Interviewer: The target is a 4-oxalocrotonate tautomerase domain-containing protein from Actinomycetes: MPHVTVHLCEDLLDDDSSRAIIHHLTEAVAGVAGGWARPLVVVELFGVPRAHWGLGGTPAVEHVANVTLAVRDRAFDDSVIPDAAARFIAAITDGMLAALGEGIRKNLNVLTLGVPSGRSGVGGEVATWDSTTPSPVP

The starting minibinder is: MSMKMFLEILEEAAFDMMKEARAENKKKNGTSDLSPKQSKELDKKAIKVFEDLIEKHEKEEAAKQ

Computed backbone of the complex, before any changes:
Amino acid sequence: MPHVTVHLCEDLLDDDSSRAIIHHLTEAVAGVAGGWARPLVVVELFGVPRAHWGLGGTPAVEHVANVTLAVRDRAFDDSVIPDAAARFIAAITDGMLAALGEGIRKNLNVLTLGVPSGRSGVGGEVATWDSTTPSPVP
Amino acid sequence: MSMKMFLEILEEAAFDMMKEARAENKKKNGTSDLSPKQSKELDKKAIKVFEDLIEKHEKEEAAKQ
Repeated sequence: MPHVTVHLCEDLLDDDSSRAIIHHLTEAVAGVAGGWARPLVVVELFGVPRAHWGLGGTPAVEHVANVTLAVRDRAFDDSVIPDAAARFIAAITDGMLAALGEGIRKNLNVLTLGVPSGRSGVGGEVATWDSTTPSPVP
Repeated sequence: MSMKMFLEILEEAAFDMMKEARAENKKKNGTSDLSPKQSKELDKKAIKVFEDLIEKHEKEEAAKQ
């Protein structure tokens, strides 16, 4: 399941912005990975007080948001999704701008993480997706 | 098998379908890049596969009661 974690200045987080961010980031991930991913995208939002946001040992009063996407590392295989990291970063950036306005562009950071097979779990069960993956249809 | 574990298998199936579609396009049309129309058709196929497999899984789970 694609997992999107957003840390943003808490004064930007309200009912309207939370709904817009969840919508636009779900569409951003689905636009790169494919429409099949849309129902599987998880988006979590965390408001951060400006005084709690450090850069170089001091509060980063101009910083707006960090977005982290975690997906299976197969998503970054060019044979599956061409140029996936650049496309995810561009789409997530555009989604955040659509939700919060163009003015946040220079104060928005996006990080993409590929999760290796055996490094994800559900209900305490380890998930694998290495070269022994079963056929997609029986 | 739980529904969550089953959905994890479906995600891998979608990645395999995407890889296969791009390889076939390169063979037929000289490019791995899918057009918007081709991407939309691939999405429809992947969603159909998911729906069929979910329905089969639900029938199998119901039959155990």

Designer: Every structure, gain, loss and tie here is a computational estimate, not a measurement.

Interviewer: Is the binder with F15->W and D43->N predicted to bind less well than the start, our first parent?

Designer: Yes, less well, and no reliable pose emerges. In the parent, F15 on helix 1 nestles among target W36, R72, R74, A75 and V80, while D43 on helix 2 hydrogen-bonds to the target's G35 backbone. Either mutation could be responsible.

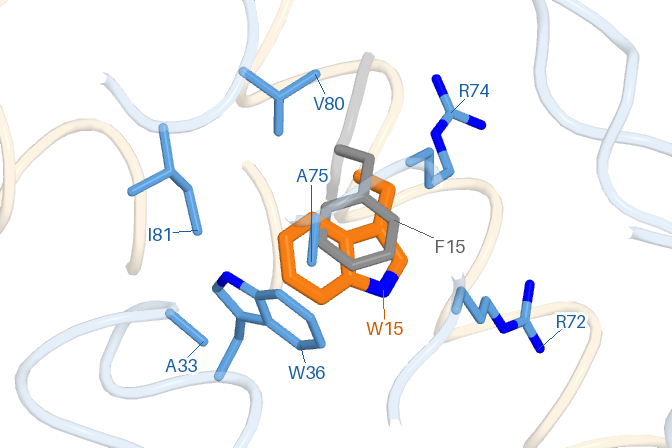
Binder F15->W, with the old side chain gray, the new one orange, and target residues including W36, R72, R74 and V80 blue. These views use one predicted model apiece and draw its polar contacts as dashes; the discussion ignores those that don't recur across predictions.

Interviewer: Would F15->G with R22->V be a gain or a loss?

Designer: A predicted loss, with the binder's placement uncertain. Glycine removes the packing ring and tends to loosen helices, while valine cannot replace arginine's hydrogen bonds to the target backbone at D78 and S79.

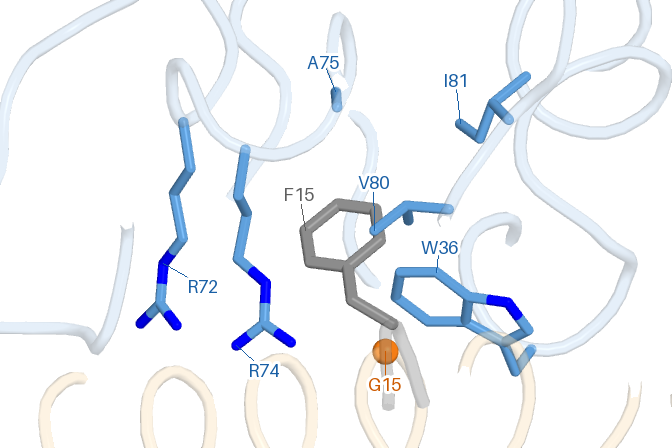
Binder F15->G beside target W36, R72, R74 and V80.

Interviewer: Do E11->F and K56->V make a better or a worse binder?

Designer: Neither; predicted binding is comparable, so the parent stays. Binder position 11 trades a salt bridge with target R72 and a hydrogen bond to target M1 for broader packing that adds the target's P2 and L40, and the pose shifts. Binder position 56 makes no lasting contact either way.

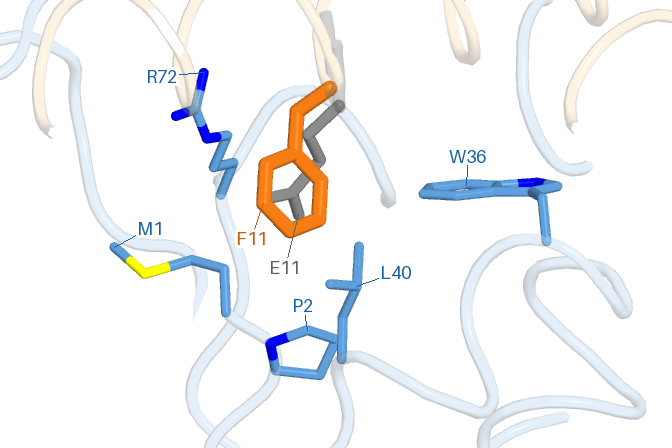
Binder E11->F with target M1, P2, W36, L40 and R72.

Interviewer: Say whether F15->M with R22->H hurts or helps binding.

Designer: Neither, by prediction. Methionine reaches the same target residues as phenylalanine, suggesting that a ring is dispensable. Histidine hydrogen-bonds to the target backbone at V80 instead of D78 and S79.

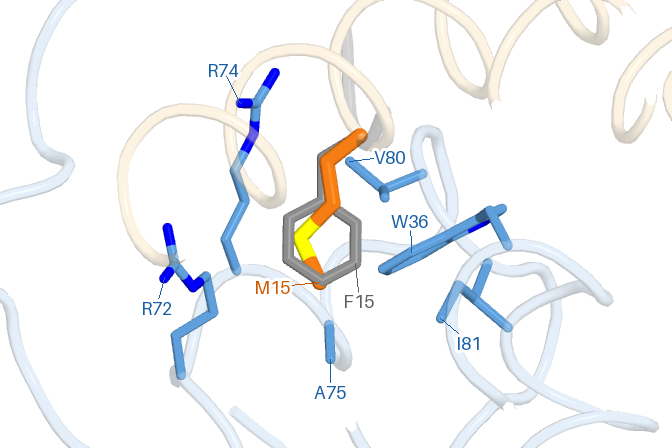
Binder F15->M among target W36, R72, R74 and V80.

Interviewer: Tell me plainly whether E8->L with R22->L helps or harms.

Designer: Neither, really, in the model. Binder L8 loses the salt bridge to target R72 but keeps the backbone hydrogen bond. Binder L22 gives up its hydrogen bonds and rests against target V80 and P82, where nonpolar contact may compensate.

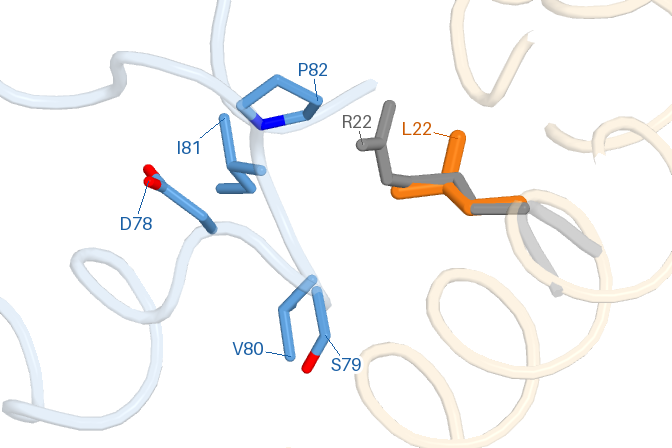
Binder R22->L near target D78, S79, V80 and P82.

Interviewer: Does the variant with M18->W and D43->N bind less well than the parent?

Designer: Yes, it is expected to, and it has no dependable pose. Binder M18 lies against target W36, V80 and I81, where tryptophan may be too bulky, but binder D43 loses its charge at the same time.

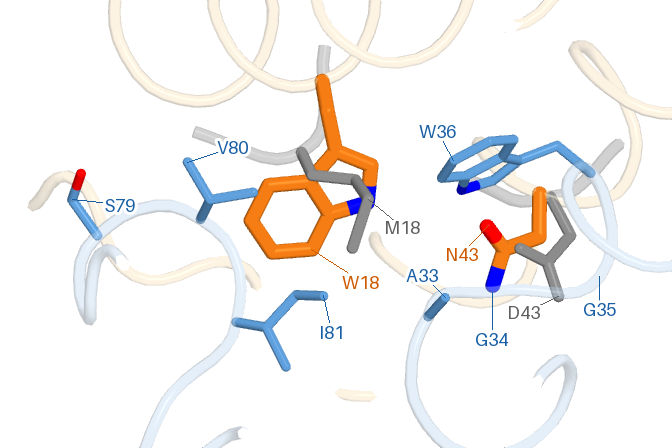
Binder M18->W and D43->N with target G35, W36, V80 and I81.

Interviewer: Would D43->M alone be a gain or a loss?

Designer: A computed loss, again without a trustworthy pose. This round isolates binder D43. Methionine cannot reproduce its hydrogen bond to the target's G35 backbone, which probably helps position helix 2.

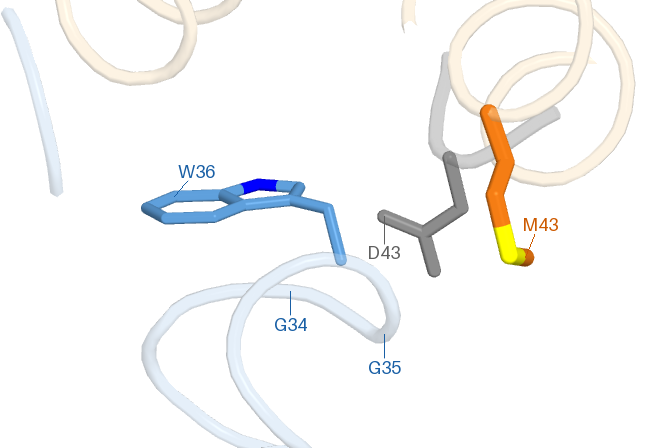
Binder D43->M beside target G34, G35 and W36.

Interviewer: Do E11->D and D43->T give a better or a worse binder?

Designer: A worse one, as predicted, with no clear placement. Aspartate shortens the binder's reach toward target M1 and R72, though losing binder D43 might be enough by itself.

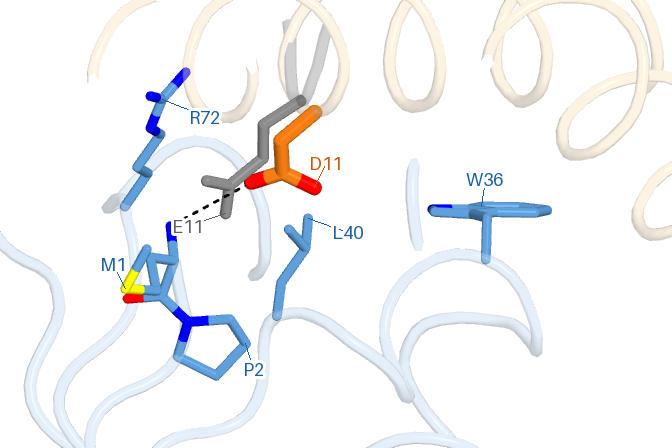
Binder E11->D near target M1, W36 and R72.

Interviewer: Say whether F15->L with F50->M hurts or helps.

Designer: It helps predicted binding, and this becomes the parent. Binder L15 keeps target W36, R72, R74 and V80 while losing A75, and binder M50 still meets target W36. Binder E8 gains a hydrogen bond to the target's M1 backbone. Smaller side chains may settle better around W36, but neither mutation can take sole credit.

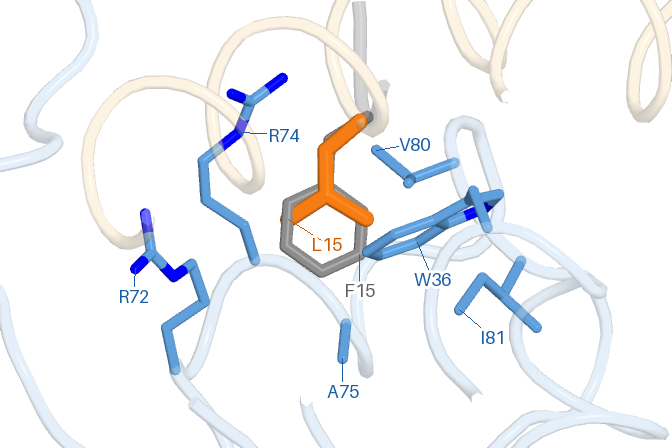
Binder F15->L among target W36, R72, R74 and V80.

Interviewer: Tell me plainly whether D43->H with E60->W helps or harms.

Designer: It harms modelled binding and leaves the pose unresolved. In this parent, D43 hydrogen-bonds to the target backbone at both G35 and W36, whereas binder E60 only grazes target P138. The aspartate is the likelier loss.

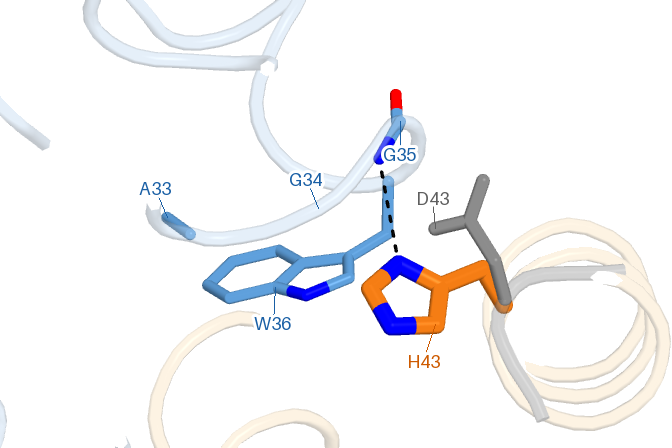
Binder D43->H beside target G34, G35 and W36.

Interviewer: Does the variant with E11->Q and L15->E bind less well than the parent?

Designer: Yes, far less well by prediction, with no credible pose. Glutamine forfeits the salt bridge to target R72. Glutamate puts a charge against target W36 and V80, which is probably costly despite the arginines nearby.

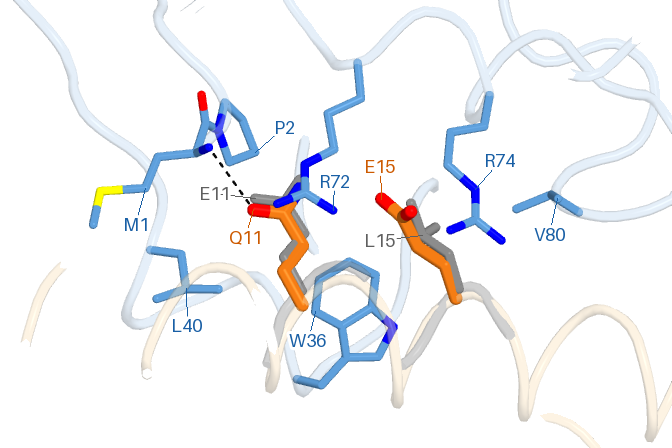
Binder E11->Q and L15->E with target M1, W36, R72, R74 and V80.

Interviewer: Would L53->A be a gain or a loss?

Designer: A predicted gain, and it is carried forward. On binder helix 2, leucine presses against target V137, while alanine hardly reaches it. Binder E11 also picks up target L40. Trimming may let the binder settle differently, but the contacts offer no clear explanation.

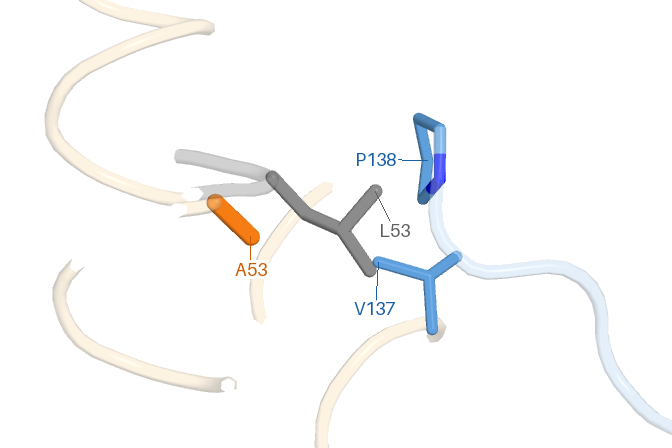
Binder L53->A near target V137 and P138.

Interviewer: Do E8->F and E11->D make a better or a worse binder?

Designer: A worse one, in the model. Binder F8 adds packing with target S120 and A127 but loses the R72 salt bridge and M1 hydrogen bond. Binder D11 keeps its polar links yet loses target L40. The new packing apparently does not cover these losses.

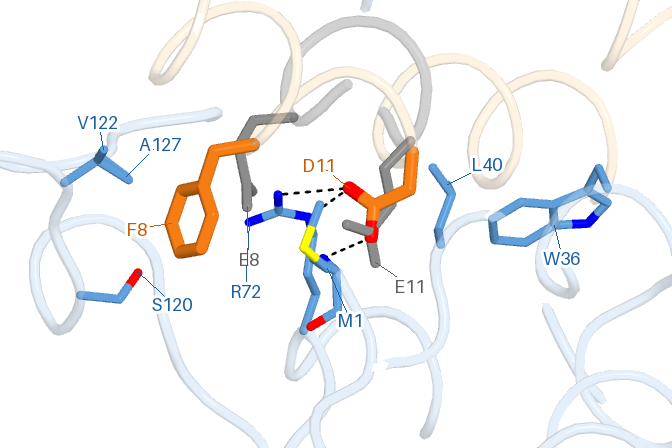
Binder E8->F and E11->D with target M1, L40, R72, S120 and A127.

Interviewer: Say whether A46->I with K56->W hurts or helps.

Designer: It helps predicted binding greatly, and both join the parent. On binder helix 2, I46 offers target W36 more nonpolar surface than alanine, and W56 lies against target P138, which lysine merely brushes. Aromatic rings pair well with proline, but the two contributions cannot be separated.

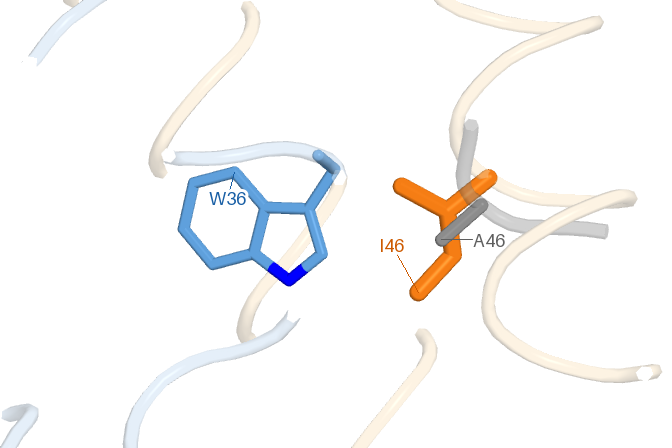
Binder A46->I beside target W36.

Interviewer: Tell me plainly whether L10->V helps or harms.

Designer: Neither, really, by prediction, so the parent stays. The shorter valine loses steady contact with target P136, while binder M50 gains target L40 and binder W56 gains target V137, perhaps offsetting it.

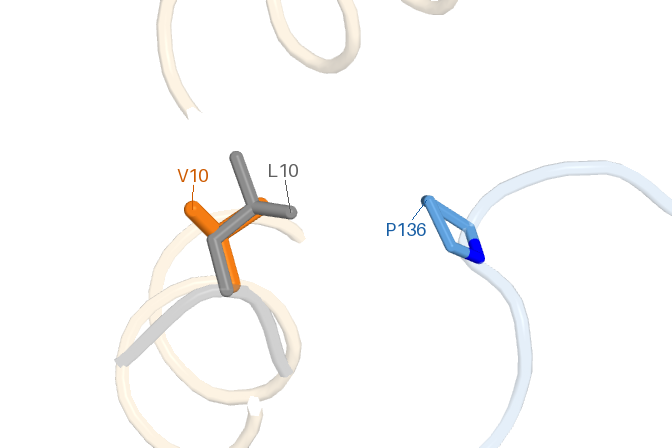
Binder L10->V near target P136.

Interviewer: Does the variant with M5->R and E11->Y bind less well than the parent?

Designer: Yes, as modelled. Binder R5 exchanges packing against target V122, E125 and A127 for a salt bridge with E125. Binder Y11 packs more widely but loses the salt bridge to target R72. Since phenylalanine is tolerated there in an earlier pairing, R5 may be the costlier change.

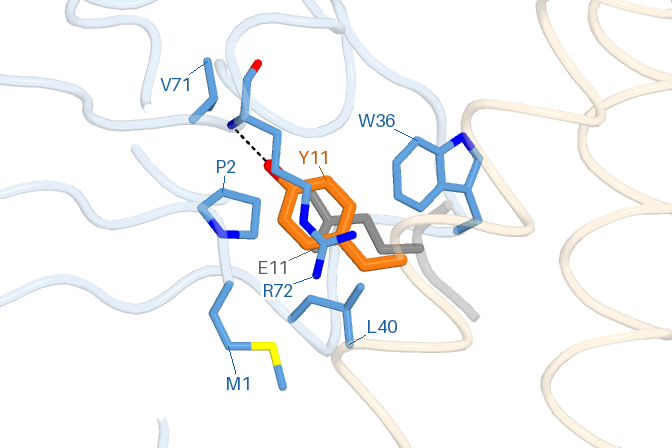
Binder E11->Y with target M1, P2, W36, L40 and R72.

Interviewer: Would K4->F with M5->W be a gain or a loss?

Designer: A computed loss. Both keep their target partners, with binder F4 adding target M1 and binder W5 adding target V126, so the contacts do not explain the decline.

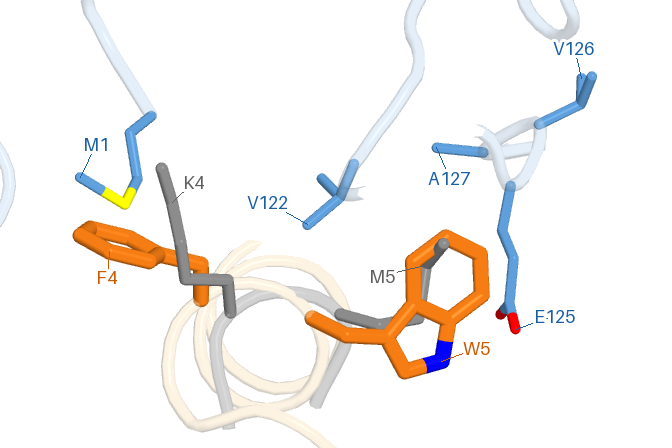
Binder K4->F and M5->W with target M1, V122, E125 and V126.

Interviewer: Do M5->W and A14->Q make a better or a worse binder?

Designer: A far worse one, by prediction. Binder W5 again adds target V126. Binder Q14 still touches target W36, but a longer, polar side chain may fit poorly where alanine meets that ring. Neither mutation is tested alone.

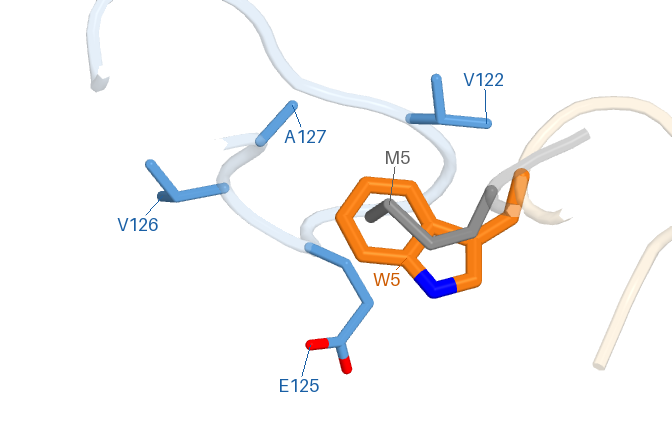
Binder M5->W beside target V122, E125, V126 and A127.

Interviewer: Say whether E11->W hurts or helps.

Designer: Neither, in the prediction, and the parent stays. Tryptophan gives up the hydrogen bond to target M1 and the salt bridge to target R72, but spreads across the target's M1, P2, W36, L40 and V71. Packing seems able to replace polar bonding here.

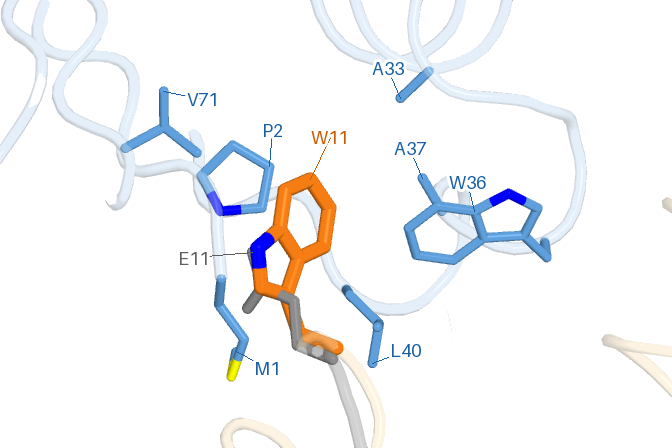
Binder E11->W among target M1, P2, W36, L40 and V71.

Interviewer: Which design comes out best overall?

Designer: The one carrying F15->L, A46->I, F50->M, L53->A and K56->W. It has a confidently modelled interface and is predicted to bind far better than the start: MSMKMFLEILEEAALDMMKEARAENKKKNGTSDLSPKQSKELDKKIIKVMEDAIEWHEKEEAAKQ

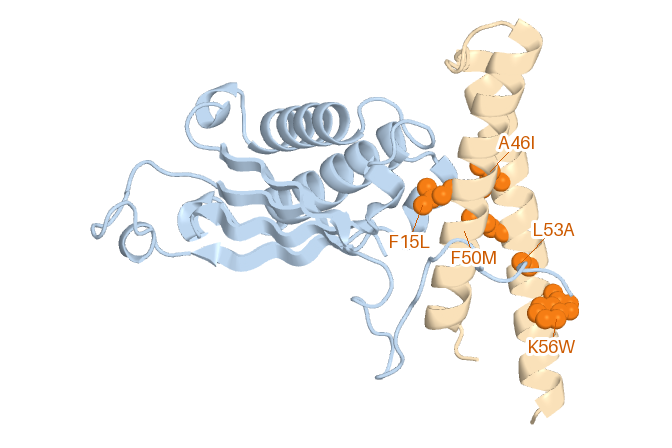
The whole final complex, with the target pale blue, the binder pale orange and the side chains that differ from the start as orange spheres.

Interviewer: What does this target want from a binder?

Designer: The predictions favor a nonpolar cradle for target W36, formed by binder A14, L15, M18, I46, I47 and M50. They also favor a small residue at binder position 53 and, together with I46, binder W56 against target P138.

Around that core, they favor binder D43 for bonding to the target backbone at G35 and W36, since every variant replacing it fares worse. Binder E8, E11, E12 and D16 supply acids for target R72 and R74, although binder position 11 also accepts tryptophan, and position 22 appears tolerant of histidine or leucine.

With the caution that the evidence comes from paired mutations, the predictions argue against glycine, glutamate or tryptophan at binder position 15, glutamine at 14, aspartate at 11, tryptophan at 18, and arginine or tryptophan in place of binder M5.